# Nanobody substitutions against a CBS domain-containing protein from Sulfolobaceae

The target is a CBS domain-containing protein from Sulfolobaceae; the sequence used may be one domain of it.

Target sequence: MAITSRSLIKRSPVVVKVGTKAIDACKIMYQNNIGSVVIVNEKDYPVGIFTERDVLRAVACGKDLNDKVENLGTFGKLVTVKSNSSIGEIAEKMVKNNIRHIVVVDDEGKLIGVVSIKDIVNEKHVLDFLVRSELNWEGGTD

Starting nanobody, numbered sequentially along the chain shown: EVQLVESGGGVVQPGGSLRLSCVASRIISNLDYAAWYRQTPGNQRDWLATIMYDDSTSYADSVKGRFTVSRDNAKNTVYLQMNSLRPEDTALYYCRDLVYDYWGQGTLVTVSS

Predicted structure:
Amino acid sequence: MAITSRSLIKRSPVVVKVGTKAIDACKIMYQNNIGSVVIVNEKDYPVGIFTERDVLRAVACGKDLNDKVENLGTFGKLVTVKSNSSIGEIAEKMVKNNIRHIVVVDDEGKLIGVVSIKDIVNEKHVLDFLVRSELNWEGGTD
Amino acid sequence: EVQLVESGGGVVQPGGSLRLSCVASRIISNLDYAAWYRQTPGNQRDWLATIMYDDSTSYADSVKGRFTVSRDNAKNTVYLQMNSLRPEDTALYYCRDLVYDYWGQGTLVTVSS
């Protein structure tokens, strides 16, 4: 079986509620050593995401980090994958949408987790494949 | 204020088809994340289908292959195409906006001879 979204999730997703100040989300990201938090509504559905890139854009554009995460991040237009999505599908969506973090949902749309580009690169089987491809390059055989 | 309006329900013979619509004003929601449910008397609402922002979809096993959810962004509308209808599909059908947790009032589908 191919590596899937579910198998790449190593920890519970870190969430913030709609209305959370961006500065507080930044503190959470720093304290947990993560690059994103999922924005959830009062029913815990994933309705957005707030990332390090959103912080950079906000600062560069002179935005007030006391503003709400939904105003400075992605809200309502969330790109997701299902728990059984392949690495290929995840990577394709990340490239197509120019994103580094993708939210994983179940069939009903409930939050399961987040997958980052770092998670994909650090997956042992992916790293083993890349290393083996490099070692075999000169021979042109496998 | 009216947030979501379902339509398209009615009476249909077994084996027939119906298309339900769910529309919202863009001021209220873009329907970026929507789902369909149904409810029979005395029971909780059952999830049927979900459509994501990128138009990817998922379905409950009971309707997979018979029902199709789709979106028309120009009309800010989500549809549920129901084919091969059976008497057990008789229910009140609801649209739900998962971003804002809005529900419509429901549209009744009756499948009977």

Every structure and every binding outcome described here is a computational inference, not an experimental observation.

## 1. S56M

In the S56M variant, the predicted interaction with the target is strengthened, and the substitution is carried forward into the current lead. Position 56 sits in the binder's CDR2. The original S56 has no steady partner on the target, whereas M56 lies against the target's loop residues T80, V81 and K82. Nearby, the binder's M52 also comes to rest on T80. The likely reason is size: methionine brings a long, greasy side chain to a spot where serine is too short to contribute much.

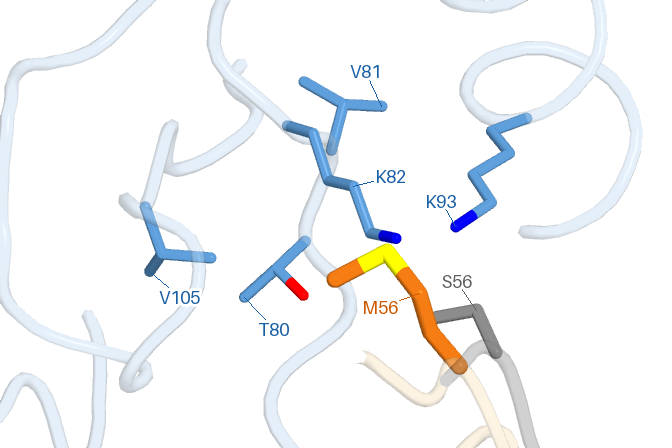
Close-up of S56M with the old side chain in gray, the new one in orange and the target's residues, including T80, V81 and K82, in blue. These views use one predicted model apiece and draw its polar contacts as dashes; some don't hold up in repeat predictions, and the text doesn't count them.

## 2. T50Y and R96W

Consider T50Y together with R96W. Relative to the current lead, the predicted affinity of this binder for the target is lowered, so the lead stays as it is. In CDR2, T50 uses its side chain to hydrogen-bond to the backbone of the target's E108. Y50 bonds instead to the backbone of D106 and spreads over D107, E108 and G109. In CDR3, R96 hydrogen-bonds to the target's Y45 and lies against it; W96 keeps only the packing. The binder's Y33 also loses its contacts with Y45, P46 and G109. Tryptophan's failure to replace arginine's polar contact may contribute, but the two substitutions are tested together and neither can be blamed alone.

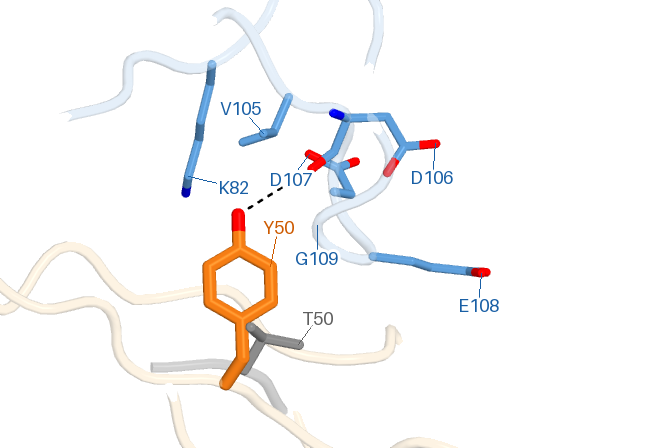
Close-up of T50Y, with target residues D106, D107, E108 and G109 among those drawn.

## 3. M52L and S58A

M52L with S58A makes predicted binding far weaker, and neither substitution is kept. Both positions are in CDR2. In the lead, M52 rests on the target's T80, while the side chain of S58 hydrogen-bonds to the backbone of D107 and sits against that residue. The modelled complex of the variant is too uncertain for its new contacts to be read. Alanine cannot make serine's side-chain hydrogen bond, which plausibly hurts, though the share owed to L52 remains unknown.

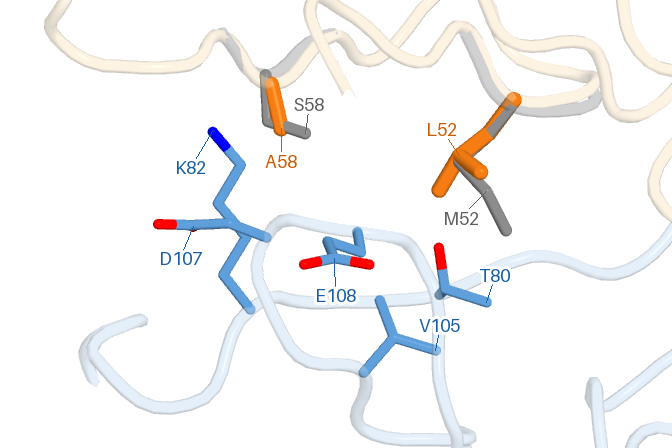
Close-up of S58A and M52L, with the variant laid onto the earlier design's pose and target residues T80, D107 and E108 among those drawn.

## 4. S58P and L98V

In the S58P and L98V variant, the predicted interaction with the target is greatly weakened, and the lead is unchanged. S58 is the CDR2 serine bonded to the backbone of D107. L98, in CDR3, hydrogen-bonds through its own backbone to the target's N41 and packs against Y45. No dependable arrangement emerges for the new pair. Proline, like alanine, lacks the hydroxyl needed for the D107 bond, which may explain part of the loss. Whether the shorter V98 also does harm cannot be separated out.

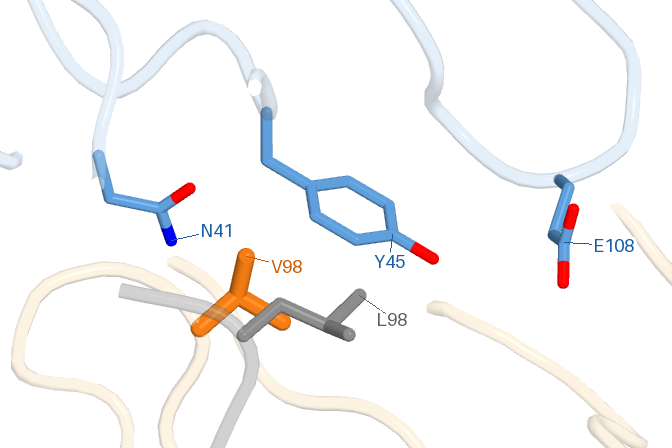
Close-up of L98V, with target residues N41, Y45 and E108 drawn.

## 5. Y53E

Consider Y53E. Relative to the current lead, the predicted affinity of this binder for the target is lowered by a large margin, and Y53 stays. This CDR2 tyrosine lies against the target's K77. A glutamate might be expected to suit a lysine, yet the model finds no trustworthy placement for the variant. One inference is that the broad aromatic surface of tyrosine matters more here than an added negative charge.

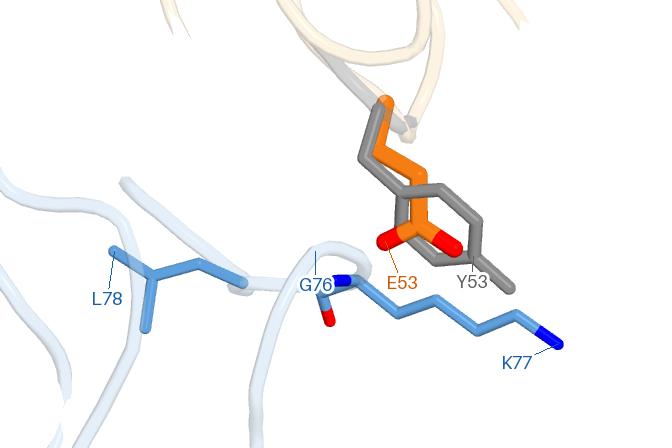
Close-up of Y53E, with target residues G76, K77 and L78 drawn.

## 6. T50K

T50K makes predicted binding far weaker, so T50 is retained. In the lead, this small CDR2 residue hydrogen-bonds through its side chain to the backbone of the target's E108 and packs against it. Lysine could in principle attract the acidic E108, but the predicted complex is not reliable enough to show whether it does. Lysine is much longer than threonine, and a lack of room for that extra length is a plausible, unproven reason.

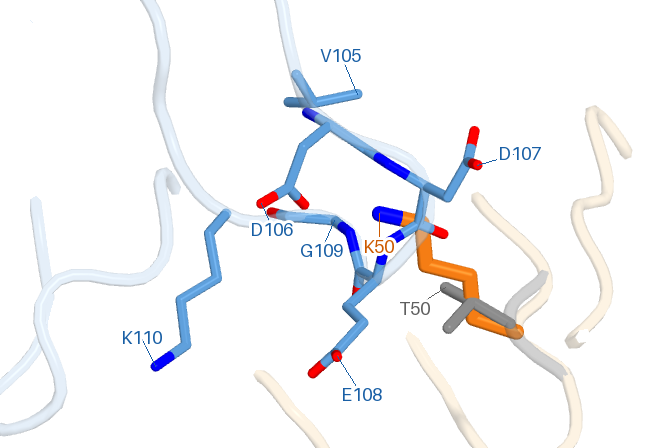
Close-up of T50K, with the variant laid onto the earlier design's pose and target residues D106, D107, E108 and K110 among those drawn.

## 7. R96F

In the R96F variant, the predicted interaction with the target is greatly weakened, and the lead keeps its arginine. R96, in CDR3, hydrogen-bonds to the target's Y45 and packs on it, despite sitting near the like-charged K43. The replacement removes that repulsion, but it also removes the polar partner for Y45. The modelled pose is too unsure to reveal what F96 touches. The inference is that an aromatic ring alone does not make up for the arginine's polar role.

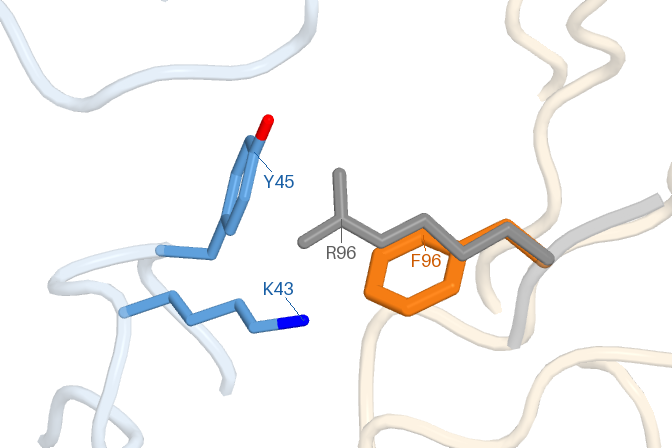
Close-up of R96F, with target residues K43 and Y45 drawn.

## 8. S58M

Consider S58M. Relative to the current lead, the predicted affinity of this binder for the target is lowered by a large margin, and S58 remains in place. The CDR2 serine's side-chain hydrogen bond to the backbone of D107 has no equivalent in methionine, which is larger and nonpolar. The variant yields no settled pose, so its contacts cannot be compared directly. Loss of the polar contact is the simplest inference.

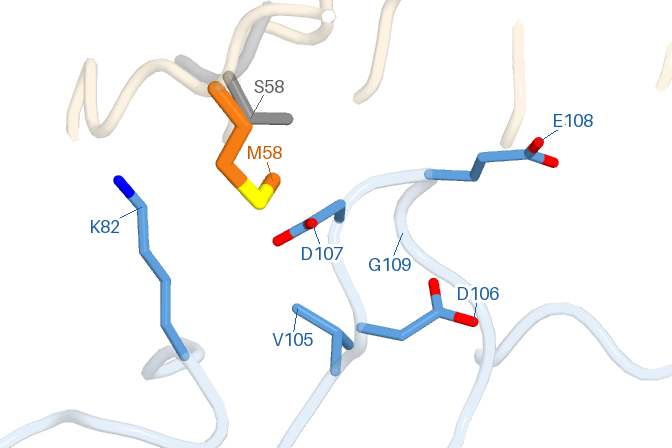
Close-up of S58M, with target residues K82, D106, D107 and E108 among those drawn.

## 9. M52F

M52F makes predicted binding far stronger, and the substitution joins the current lead. In CDR2, M52 packs on the target's T80. F52 instead lies against V105 and G109, both on strands of the target. The binder's Y33 gives up its contact with P46 in the process. The gain plausibly comes from a flat, nonpolar ring covering a nonpolar patch formed by the valine and glycine.

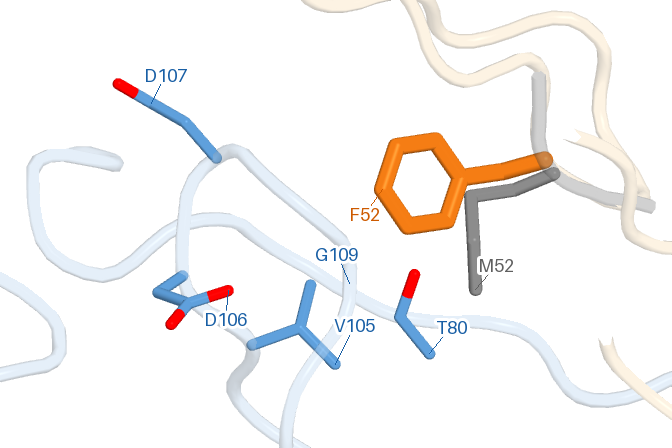
Close-up of M52F, with target residues T80, V105, D106, D107 and G109 drawn.

## 10. Y33T and L98I

In the Y33T and L98I variant, the predicted interaction with the target is strengthened, and both substitutions are carried forward. In CDR1, Y33 packs on the target's Y45 and G109 and hydrogen-bonds to the backbone of G109; T33 has no steady contact. In CDR3, I98 retains L98's backbone hydrogen bond to N41 and its packing on Y45. Elsewhere, the binder's framework residue Y37 gains a hydrogen bond and packing with the target's E108, and R96 forms a salt bridge with that same acid. The smaller threonine may leave space for these new contacts, but the pair is never split, so the credit stays shared.

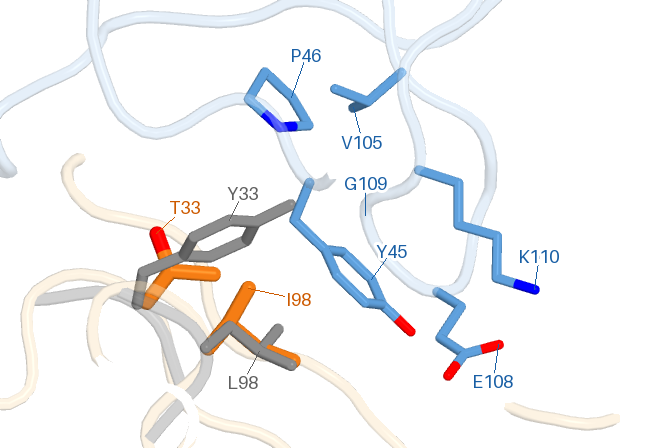
Close-up of L98I and Y33T, with target residues Y45, P46, E108 and G109 among those drawn.

## 11. S58W

Consider S58W. Relative to the current lead, the predicted affinity of this binder for the target is lowered by a large margin, and S58 stays. The serine's hydrogen bond to the backbone of D107 disappears, and W58 packs on the target's K82 instead. Neighboring CDR2 residues also suffer: T50 no longer packs on E108, and Y53 loses L78 and V79. The bulky tryptophan probably disturbs this closely packed stretch as well as removing the polar contact.

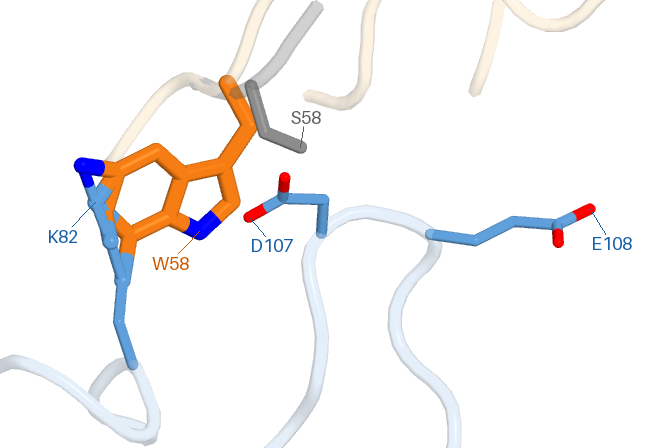
Close-up of S58W, with target residues K82, D107 and E108 drawn.

## 12. F52Q and Y53E

F52Q with Y53E makes predicted binding far weaker, and the lead is unchanged. F52 covers the target's V105 and G109, while its neighbor Y53 lies over K77, L78 and V79. In the variant, the binder adopts a different pose: Q52 hydrogen-bonds to the backbones of G76 and L78 and packs on K77 and L78, while E53 finds no steady partner. Two aromatic rings are gone, and the new polar contacts seem unable to compensate. The shares of the two substitutions cannot be separated here.

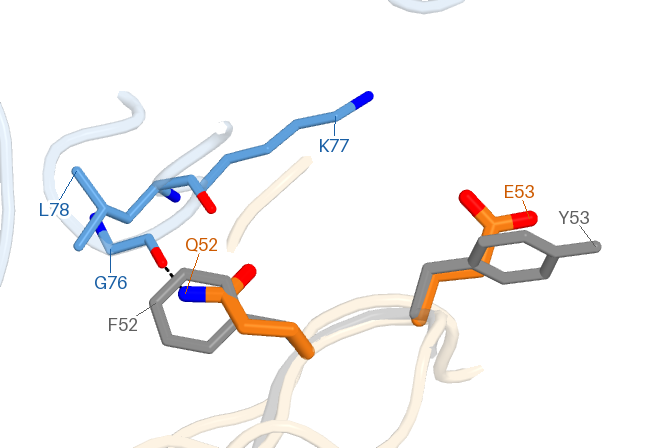
Close-up of F52Q and Y53E, with the old binder laid onto the new pose and target residues G76, K77 and L78 drawn.

## 13. Y53H and V99F

In the Y53H and V99F variant, the predicted interaction with the target is greatly weakened, so neither substitution is kept. H53 still packs on the target's K77 and hydrogen-bonds to the backbone of L78, but loses the tyrosine's packing on L78 and V79. In CDR3, F99 keeps all of V99's contacts: the backbone hydrogen bond to N41 and the packing on V47, F75 and G76. The binder's D32 and M56 lose contact with G76 and V81, respectively. Histidine's smaller, more polar ring may cover the loop less well, but these changes do not fully explain so large a drop.

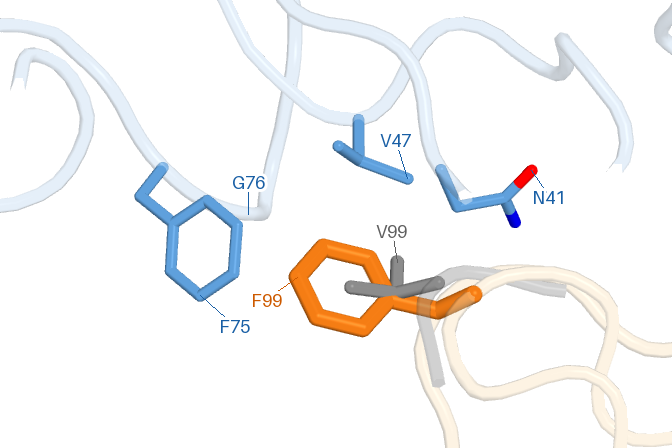
Close-up of V99F, with target residues N41, V47, F75 and G76 drawn.

## 14. F52T

Consider F52T. Relative to the current lead, the predicted affinity of this binder for the target is lowered by a large margin, and F52 remains. The phenylalanine's packing on V105 and G109 vanishes, leaving T52 with only a faint touch on T80. New hydrogen bonds appear from D32 to the backbone of K77 and from S58 to K82. Against that, R96 loses its salt bridge with E108, Y37 its packing on E108, and Y53 its contact with V79. Threonine is probably too small to cover the patch that the ring fills.

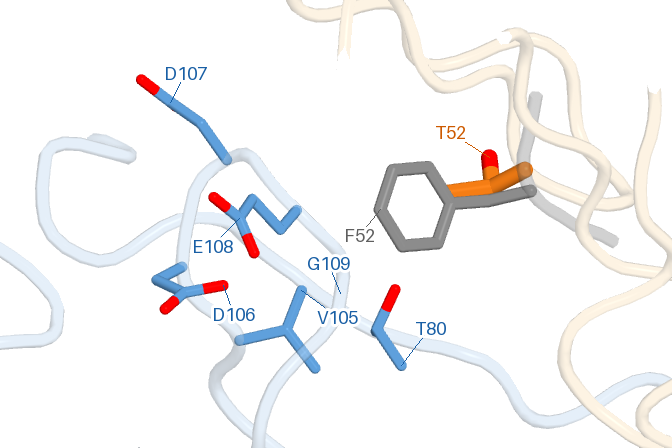
Close-up of F52T, with target residues T80, V105, E108 and G109 among those drawn.

## 15. D101P

D101P makes predicted binding weaker, and D101 is retained. In CDR3, the aspartate forms a salt bridge with the target's K43 and packs on it. P101 touches N41, E42 and K43, but it is uncharged and cannot restore that bridge. The binder's R96 also loses its packing on Y45 and its salt bridge with E108. Loss of the charge pairing is the likeliest reason, with the disturbance around R96 perhaps adding to it.

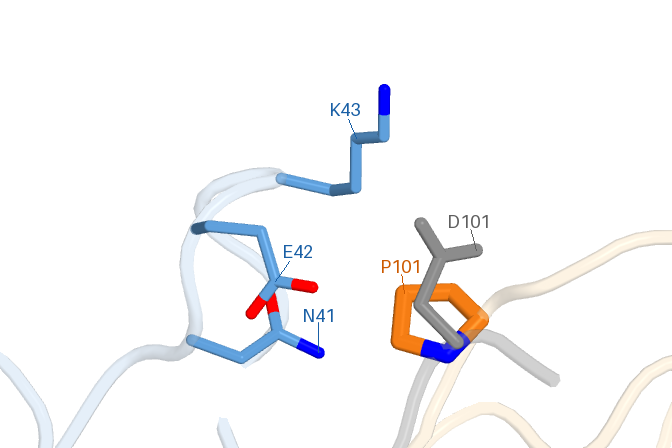
Close-up of D101P, with target residues N41, E42 and K43 drawn.

## The final design

The overall best is the lead reached with Y33T and L98I, which also carries S56M and M52F. It is predicted to bind far more strongly than the starting nanobody, and its modelled interface is confident.

Final nanobody sequence: EVQLVESGGGVVQPGGSLRLSCVASRIISNLDTAAWYRQTPGNQRDWLATIFYDDMTSYADSVKGRFTVSRDNAKNTVYLQMNSLRPEDTALYYCRDIVYDYWGQGTLVTVSS

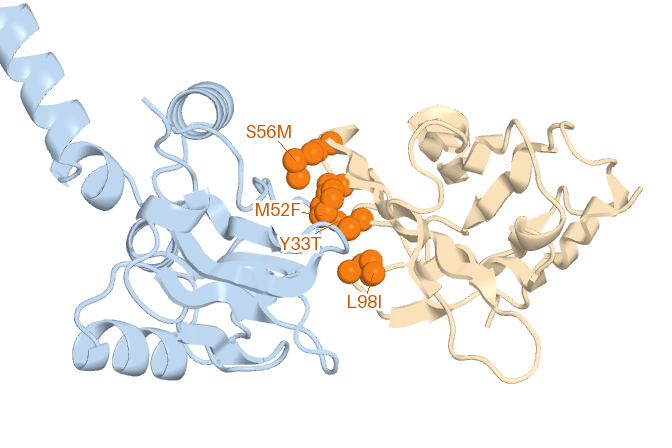
The whole final complex, with the target in pale blue, the binder in pale orange and the side chains that differ from the start as orange spheres.

## What this target wants from a binder

The predictions favor a CDR2 that combines nonpolar cover with small, precise polar contacts. Position 52 wants a large aromatic side chain against V105 and G109: phenylalanine far outranks methionine, and threonine alone gives up the gain. Position 53 favors tyrosine over K77, L78 and V79; glutamate alone is heavily penalized, while the case against histidine is less certain because it was tested alongside V99F. At position 56, a long nonpolar side chain such as methionine is preferred to serine.

Position 58 calls for serine, whose side chain reaches the backbone of D107. Methionine and tryptophan each fare far worse alone, as do alanine and proline in paired variants. Position 50 favors threonine beside E108; lysine is a poor choice, and tyrosine is doubtful because it was tested only with R96W.

In CDR3, the predictions favor charge and polarity at the rim: arginine at 96, near Y45 and E108, and aspartate at 101, paired with K43. Phenylalanine at 96 is strongly disfavored, as is proline at 101 to a lesser degree. Position 98 accepts isoleucine in combination with T33, keeping the contacts with N41 and Y45, but the separate value of either change is unknown.

The choices to avoid are therefore those that strip the ring from position 52 or 53, the hydroxyl from 58, or the charge from 96 or 101.